Target, the bacterial tRNA threonylcarbamoyladenosine biosynthesis protein TsaE: MPILQEGELDIISHSAEQTRRLGVRLGQLLQPGDVVCLSGDLGAGKTVFTSGIGIGWGSRVPVTSPTFNLVQQYTRDEDDVILYHMDCYRLGGAEDVESIGFDDLLDGSGPLIIEWPERIEDALPEDVLWVDIHVIEEGRRNFIFEATSKHYQKLIDSFREKAFGF

Starting design, an 86-residue minibinder: PSKVEQFYEKMDKAHAALAEMMQNESLMEDKEIVREAVENYYAAAAILKELKKELPEEEFEEVSKWLLDEGEREFMKKVIKVYENM

Computed backbone of the complex, before any changes:
């Protein structure tokens, strides 16, 4: 019997497509108000994972890293929920997101995916799903999912069950 | 390449084609993408049967983590129906 005593899940992906598939499985489970923080170095697979999230969530268009805008918005056919994708790589701190209404993104209207969340750590809610992506070798990535609240611990449990049947 | 690597390759190809169709269902009209999803999925299933006989339980369980999940299997059923009518 697996027990998630710390709200942690550790997975090894063996290819970019497996990384995308993990994203698909998470995207299928995201609810309005969910905040997912993606940590990892350049080239770790955050964009591949996020593209999978878009697919699983049902986005009308492929989810890609923002290039000119801090926040990108995505729609799906089944309802009026918006998926928000934010890349904080170029930000220096929490003040940089206050002027764009970051608190409005946290209002529960849709899921929020944050790349480089460390850049705005003081602005982040305490209750998030944290996903660390580490490069092991060419093609292989280690994904560590962490949460402290019951909500995100349950999300991790659902993710593990959906992905692996446990 | 090992049978495990062959399984991953076939499953990756099947899933990639499936994922495109899940994101844009009009692609189910494209016979090439439909064939790619279904034929690689069947090839992966055949390899998996051999791996079940050859691998220790723990290693087979690790490989099995990469099978289609419930939602993906339901959508694949639709794709297989299209394939069968081609």
């Amino acid at each position: 019997m697996p027990i998630l005593q710390e709200g942690e899940l550790d997975i090894i992906s063996h290819s970019a497509e497996q990384t995308r598939r993990l994203g698909v499985r998470l995207g299928q489970l995201l609810q309005p108000g969910d905040v997912v923080c993606l940590s990892g170095d350049l080239g770790a697979g955050k964009t591949v994972f996020t593209s999978g999230i878009g697919i699983g969530w049902g986005s009308r268009v492929p989810v890609t890293s923002p290039t000119f805008n801090l926040v990108q918005q995505y729609t799906r056919d089944e309802d009026d929920v918006i998926l928000y994708h934010m890349d904080c790589y170029r930000l220096g701190g929490a003040e940089d997101v206050e002027s764009i209404g970051f608190d409005d993104l946290l209002d529960g209207s849709g899921p929020l995916i944050i790349e480089w969340p460390e850049r705005i750590e003081d602005a982040l809610p305490e209750d998030v799903l944290w996903v660390d992506i580490h490069v092991i070798e060419e093609g292989r990535r280690n994904f560590i999912f962490e949460a402290t609240s019951k909500h995100y611990q349950k999300l991790i449990d659902s993710f593990r069950e959906k992905a692996f049947g446990f | 390449p090992s049978k495990v690597e062959q399984f991953y390759e076939k499953m990756d190809k099947a899933h990639a084609a499936l994922a495109e169709m899940m994101q844009n269902e009009s692609l189910m009209e494209d016979k090439e993408i439909v064939r790619e999803a279904v034929e690689n999925y069947y090839a992966a299933a055949a390899i998996l049967k051999e791996l079940k006989k050859e691998l220790p339980e723990e290693e087979f369980e690790e490989v099995s983590k990469w099978l289609l999940d419930e939602g993906e299997r339901e959508f694949m059923k639709k794709v297989i129906k299209v394939y069968e009518n081609m």

The site centres on a TsaE helix carrying E17, Q18, R21, L22 and R25, with the preceding loop and the C-terminal tail nearby. All structures and binding effects described here are computed, not measured. Each mutant is compared with the parent sequence, meaning the best design so far.

## Position 22, asparagine

Q: Binder M22, in helix 1, has no steady contact with the target. Is binding impaired by M to N at position 22?

A: Yes, predicted binding is severely impaired, and no reliable complex emerges. Interface contacts don't explain this; methionine may support the binder's own fold.

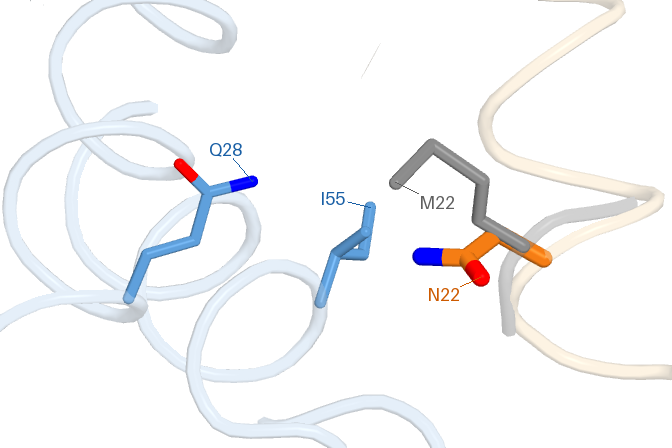
M (gray) to N (orange) at position 22, overlaid on the parent's pose, with target Q28 and I55 in blue. These views use one predicted model apiece and draw its polar contacts as dashes; the discussion ignores those that don't recur across predictions.

## Position 69, threonine

Q: Binder loop residue D69 forms a salt bridge with target R25. Is binding enhanced by D to T at position 69?

A: No, it is predicted to be essentially unaltered, so D69 stays. Threonine rests against target R25 and hydrogen-bonds to Q28, while binder Q23 and W66 gain contacts. Together these may offset the lost salt bridge.

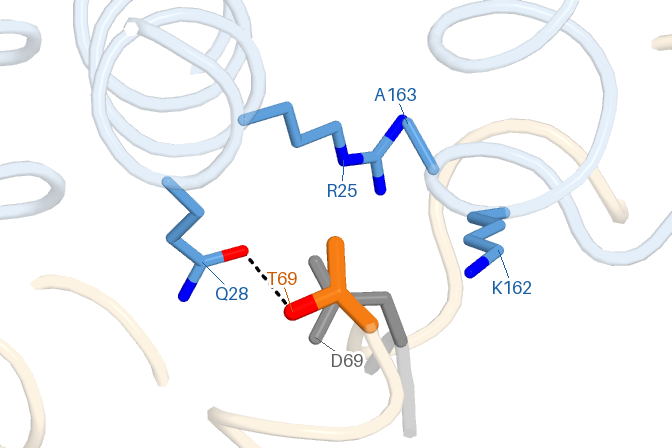
D to T at position 69, with target R25, Q28, K162 and A163.

## Position 69, asparagine

Q: Evaluate D to N at position 69, which removes the charge facing target R25: better binder, worse binder, or equivalent?

A: A far worse binder in the prediction, with no dependable placement on the target. Lost charge alone cannot explain it, since neutral threonine is tolerated.

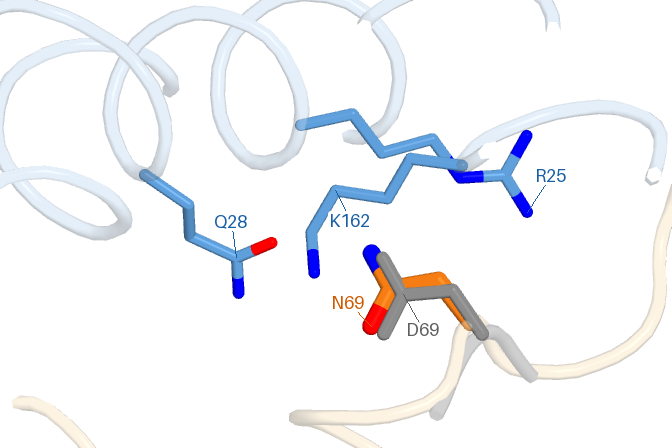
D to N at position 69, overlaid on the parent's pose, with target R25, Q28 and K162.

## Position 69, proline

Q: If you try D to P at position 69, again replacing the partner of target R25, what outcome do you anticipate?

A: A steep predicted decline, leaving the bound arrangement uncertain. Proline restricts the backbone and may distort this loop.

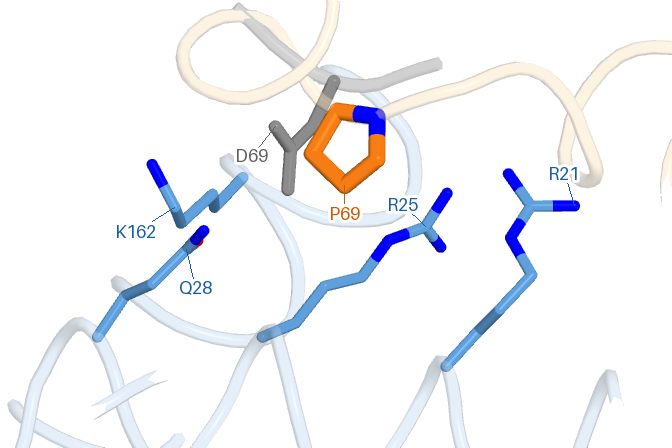
D to P at position 69, overlaid on the parent's pose, with target R21, R25, Q28 and K162.

## Position 71, tyrosine

Q: Binder G71, in helix 5, makes no consistent target contact. Does G to Y at position 71 impair binding?

A: No; modelled binding is left intact. The ring only grazes target K162, probably too lightly to matter. The parent sequence keeps glycine.

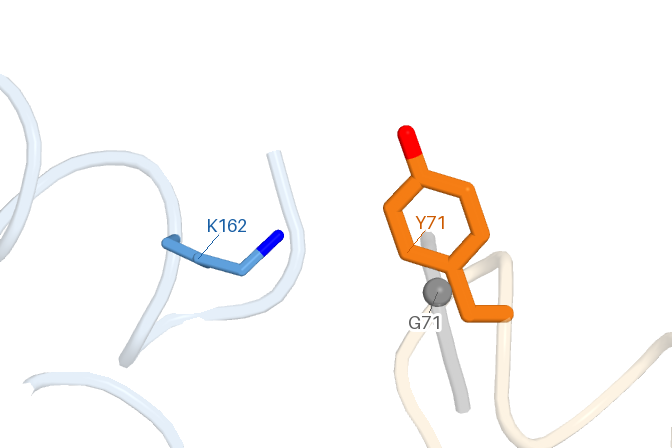
G to Y at position 71, with target K162.

## Position 15, tyrosine

Q: Binder H15, in helix 1, hydrogen-bonds to target E17 and lies against R21. Is binding impaired by H to Y at position 15?

A: Not at all; predicted binding is enhanced, and Y15 enters the parent sequence. Tyrosine gives up the hydrogen bond but presses against both target residues, and binder W66 now packs against R21 too. The larger ring probably covers their side-chain carbons better.

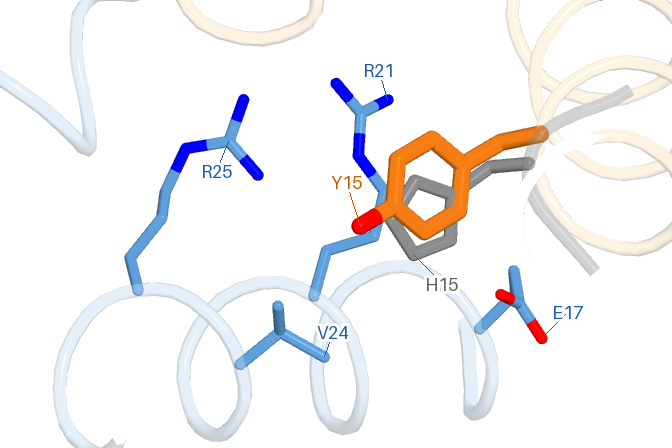
H to Y at position 15, with target E17, R21, V24 and R25.

## Position 68, valine

Q: Binder loop residue L68 just brushes target R21. Is binding enhanced by L to V at position 68?

A: No, computed binding is greatly diminished, and no convincing complex forms. So faint a contact hardly explains this; valine, branched next to the backbone, may disturb the loop.

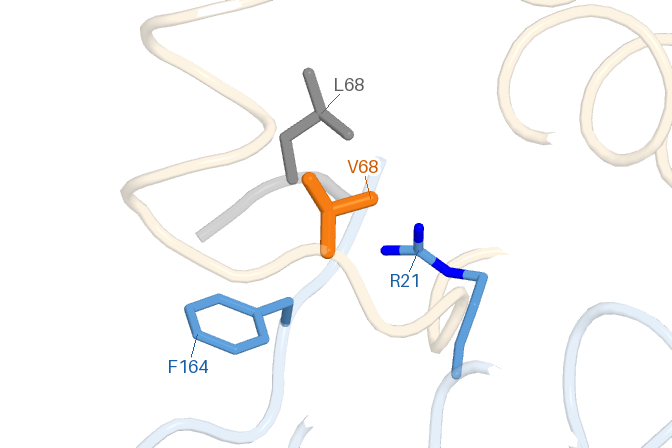
L to V at position 68, with target R21 and F164.

## Position 65, tryptophan

Q: Binder K65, in helix 4, leans on target F164. Evaluate K to W at position 65: better binder, worse binder, or equivalent?

A: A better binder by prediction, so W65 is carried forward. The binder shifts, and tryptophan meets target I11, R25, F159 and R160, with a backbone hydrogen bond to R25. Binder M11, Y41 and A45 now contact target F166, while binder E72 loses its salt bridge to R25. The added nonpolar packing plausibly outweighs that loss.

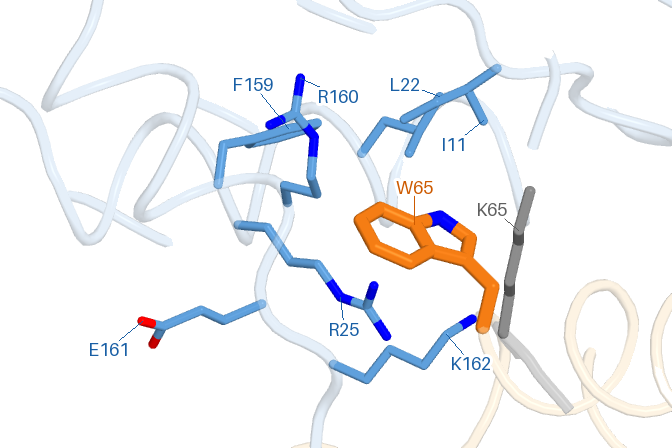
K to W at position 65, with target I11, L22, R25, F159 and R160.

## Position 8, glutamate

Q: Binder Y8, in helix 1, sits against target H14. If you try Y to E at position 8, what do you anticipate?

A: A large decline in predicted binding. Glutamate still touches target H14 and even hydrogen-bonds to it, which suggests that a polar bond cannot substitute for the ring's broad surface.

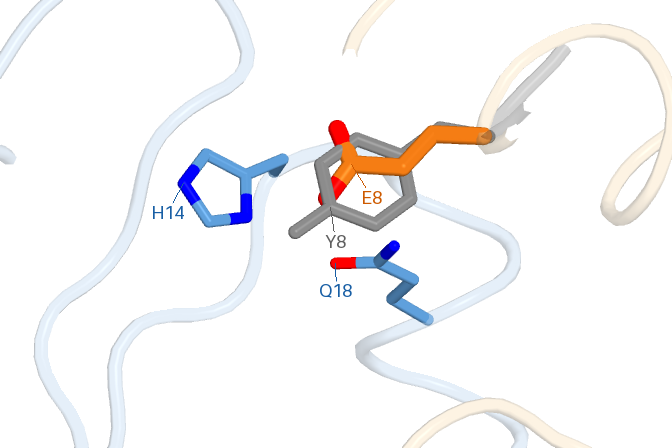
Y to E at position 8, with target H14 and Q18.

## Position 12, serine

Q: Binder D12, in helix 1, hydrogen-bonds to target S15 and contacts E17. Does D to S at position 12 impair binding?

A: Yes, modelled binding is badly impaired, and the binder cannot be placed reliably. Serine may be too short, or too weak an acceptor, to keep that bond.

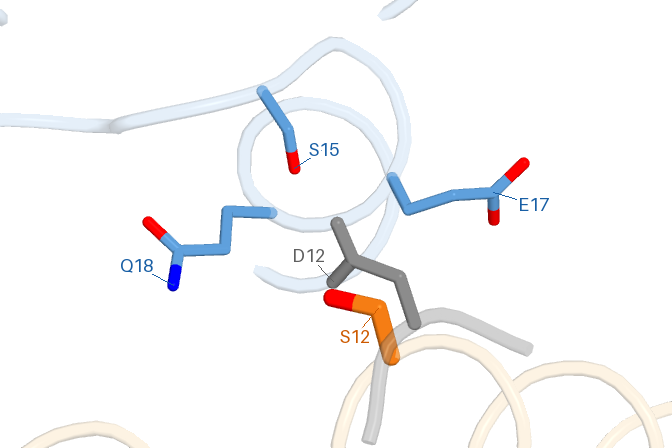
D to S at position 12, with target S15, E17 and Q18.

## Position 65, arginine

Q: Binder W65 contacts target I11, R25, F159 and R160. Is binding impaired by W to R at position 65?

A: No, it's predicted to be preserved; with no clear gain, W65 stays. The binder shifts, setting arginine against target F164. Binder M11, Y41 and A45 release target F166, but binder D69 and E72 form salt bridges with target R25, which may compensate.

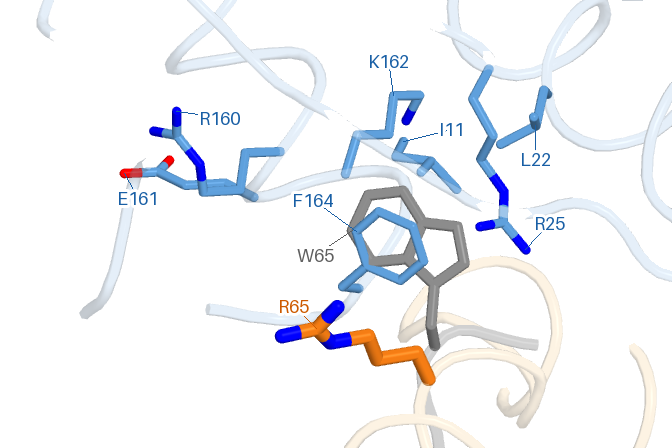
W to R at position 65, with target I11, L22, R25, R160 and F164.

## Position 48, arginine

Q: Binder L48, in helix 3, packs against target F166. Is binding enhanced by L to R at position 48?

A: No, predicted binding is diminished. Arginine finds no steady partner, and binder M11, Y41 and A45 also lose F166, although contacts appear with target M1, A163 and F164. A charge probably suits this nonpolar cradle poorly.

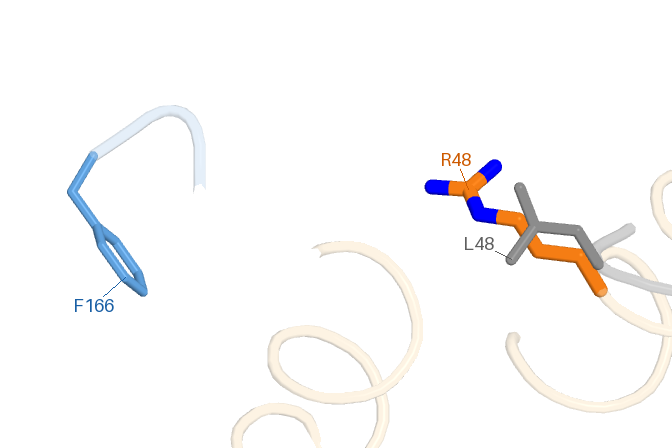
L to R at position 48, with target F166.

## Position 68, isoleucine

Q: Binder L68 now skims target R21, A163, F164 and G165. Evaluate L to I at position 68: better binder, worse binder, or equivalent?

A: A much worse binder, as computed, with no trustworthy pose. Isoleucine shares leucine's size but valine's early branching, so shape likely matters here.

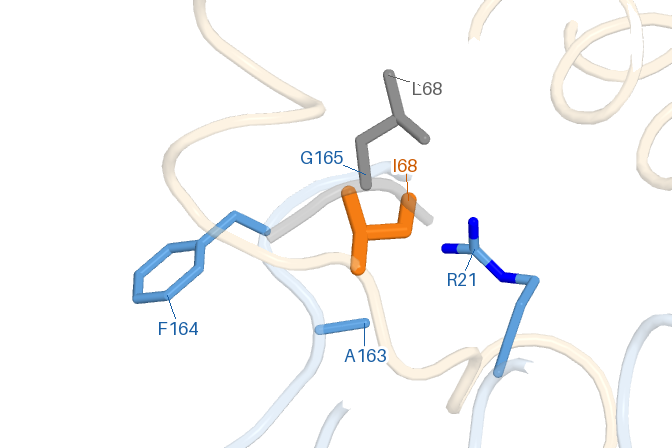
L to I at position 68, with target R21, A163, F164 and G165.

## Position 69, alanine

Q: In the current parent sequence, D69 only lightly touches target Q28, A163 and F164. If you try D to A at position 69, what do you anticipate?

A: A predicted improvement, and A69 is kept. Alanine merely brushes target R25 and A163. However, binder E61 gains a salt bridge to target K162, and binder L68 a backbone hydrogen bond with target F164. Binder W65 trades packing against target R160 for a bond to its backbone, and binder L67 leaves target G165. A small side chain may let the loop settle beside the tail.

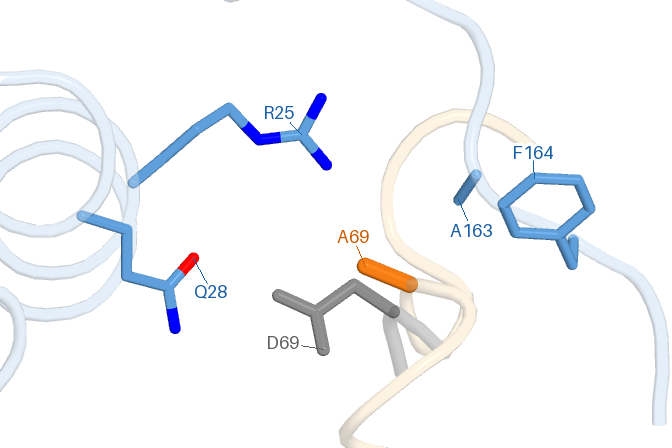
D to A at position 69, with target R25, Q28, A163 and F164.

## Position 67, alanine

Q: Binder loop residue L67 touches target F164 and F166, and its backbone hydrogen-bonds to R21. Does L to A at position 67 impair binding?

A: No; expected binding is about the same, and L67 stays. Alanine keeps the R21 bond and F166 contact, which apparently suffice even though binder positions 67, 68 and 70 lose contacts with F164.

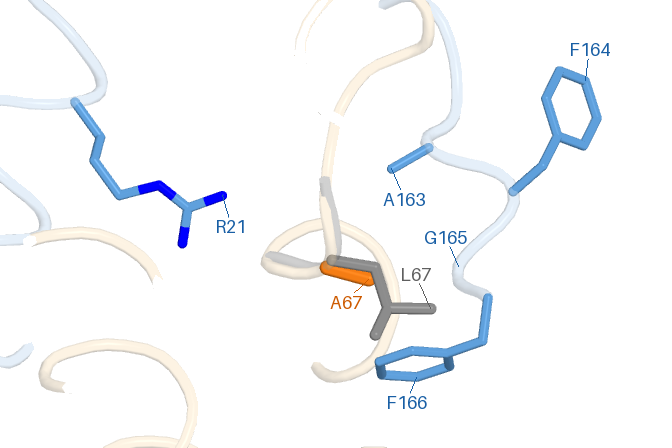
L to A at position 67, with target R21, F164, G165 and F166.

## Position 65, isoleucine

Q: Binder W65 nestles among target I11, L22, R25 and F159 and hydrogen-bonds to the R160 backbone. Is binding impaired by W to I at position 65?

A: Yes, predicted binding is heavily impaired. Isoleucine makes only a backbone hydrogen bond to target R25, and the binder's links to target K162 and F164 through E61, L68 and E70 disappear. Since arginine is tolerated in an earlier parent, reach may matter more than hydrophobicity alone.

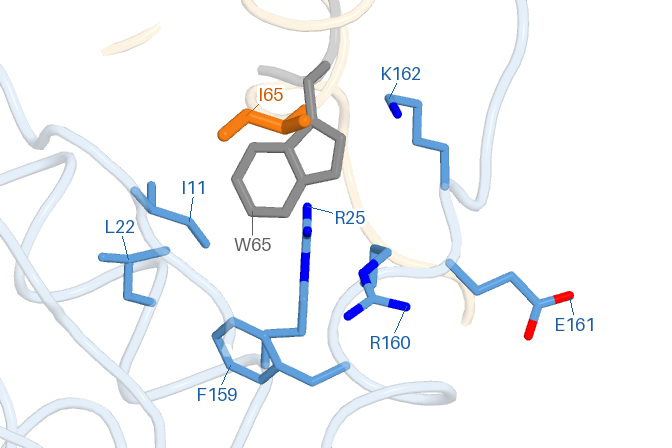
W to I at position 65, with target I11, L22, R25, F159 and R160.

## What TsaE wants from a binder

The best design carries Y15, W65 and A69, and is predicted to bind far better than the start: PSKVEQFYEKMDKAYAALAEMMQNESLMEDKEIVREAVENYYAAAAILKELKKELPEEEFEEVSWWLLAEGEREFMKKVIKVYENM

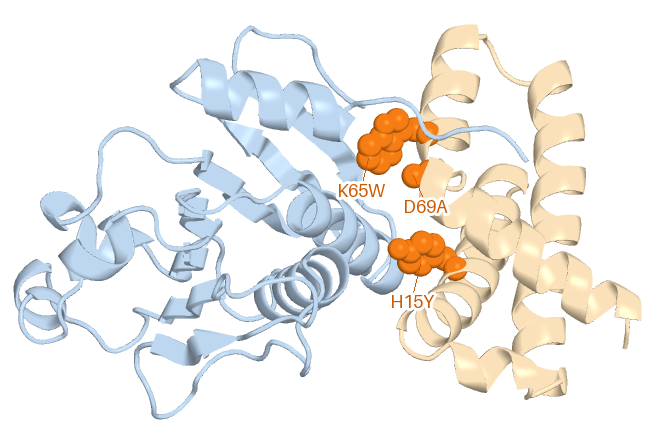
The whole final complex, with the target pale blue, the binder pale orange and the replaced side chains as orange spheres.

On binder helix 1, the predictions favor aromatic rings at position 8, against target H14, and position 15, across target E17 and R21. Between them, they favor aspartate at 12, bonding to target S15.

At binder position 65 they favor tryptophan reaching target I11, L22, R25 and F159, with arginine comparable in a different pose. Binder W66, never varied, covers target Q18, R21 and L22. Target F166 appears to prefer uncharged packing partners, supplied by binder Y41, A45 and L48.

In the binder's loop, the predictions favor leucine at 68 and, with W65 present, alanine at 69, while 67 accepts leucine or alanine. They disfavor early-branching side chains at 65 and 68, asparagine or proline at 69, arginine at 48, glutamate at 8 and serine at 12. They also disfavor asparagine in place of M22, even though that methionine has no steady contact with the target.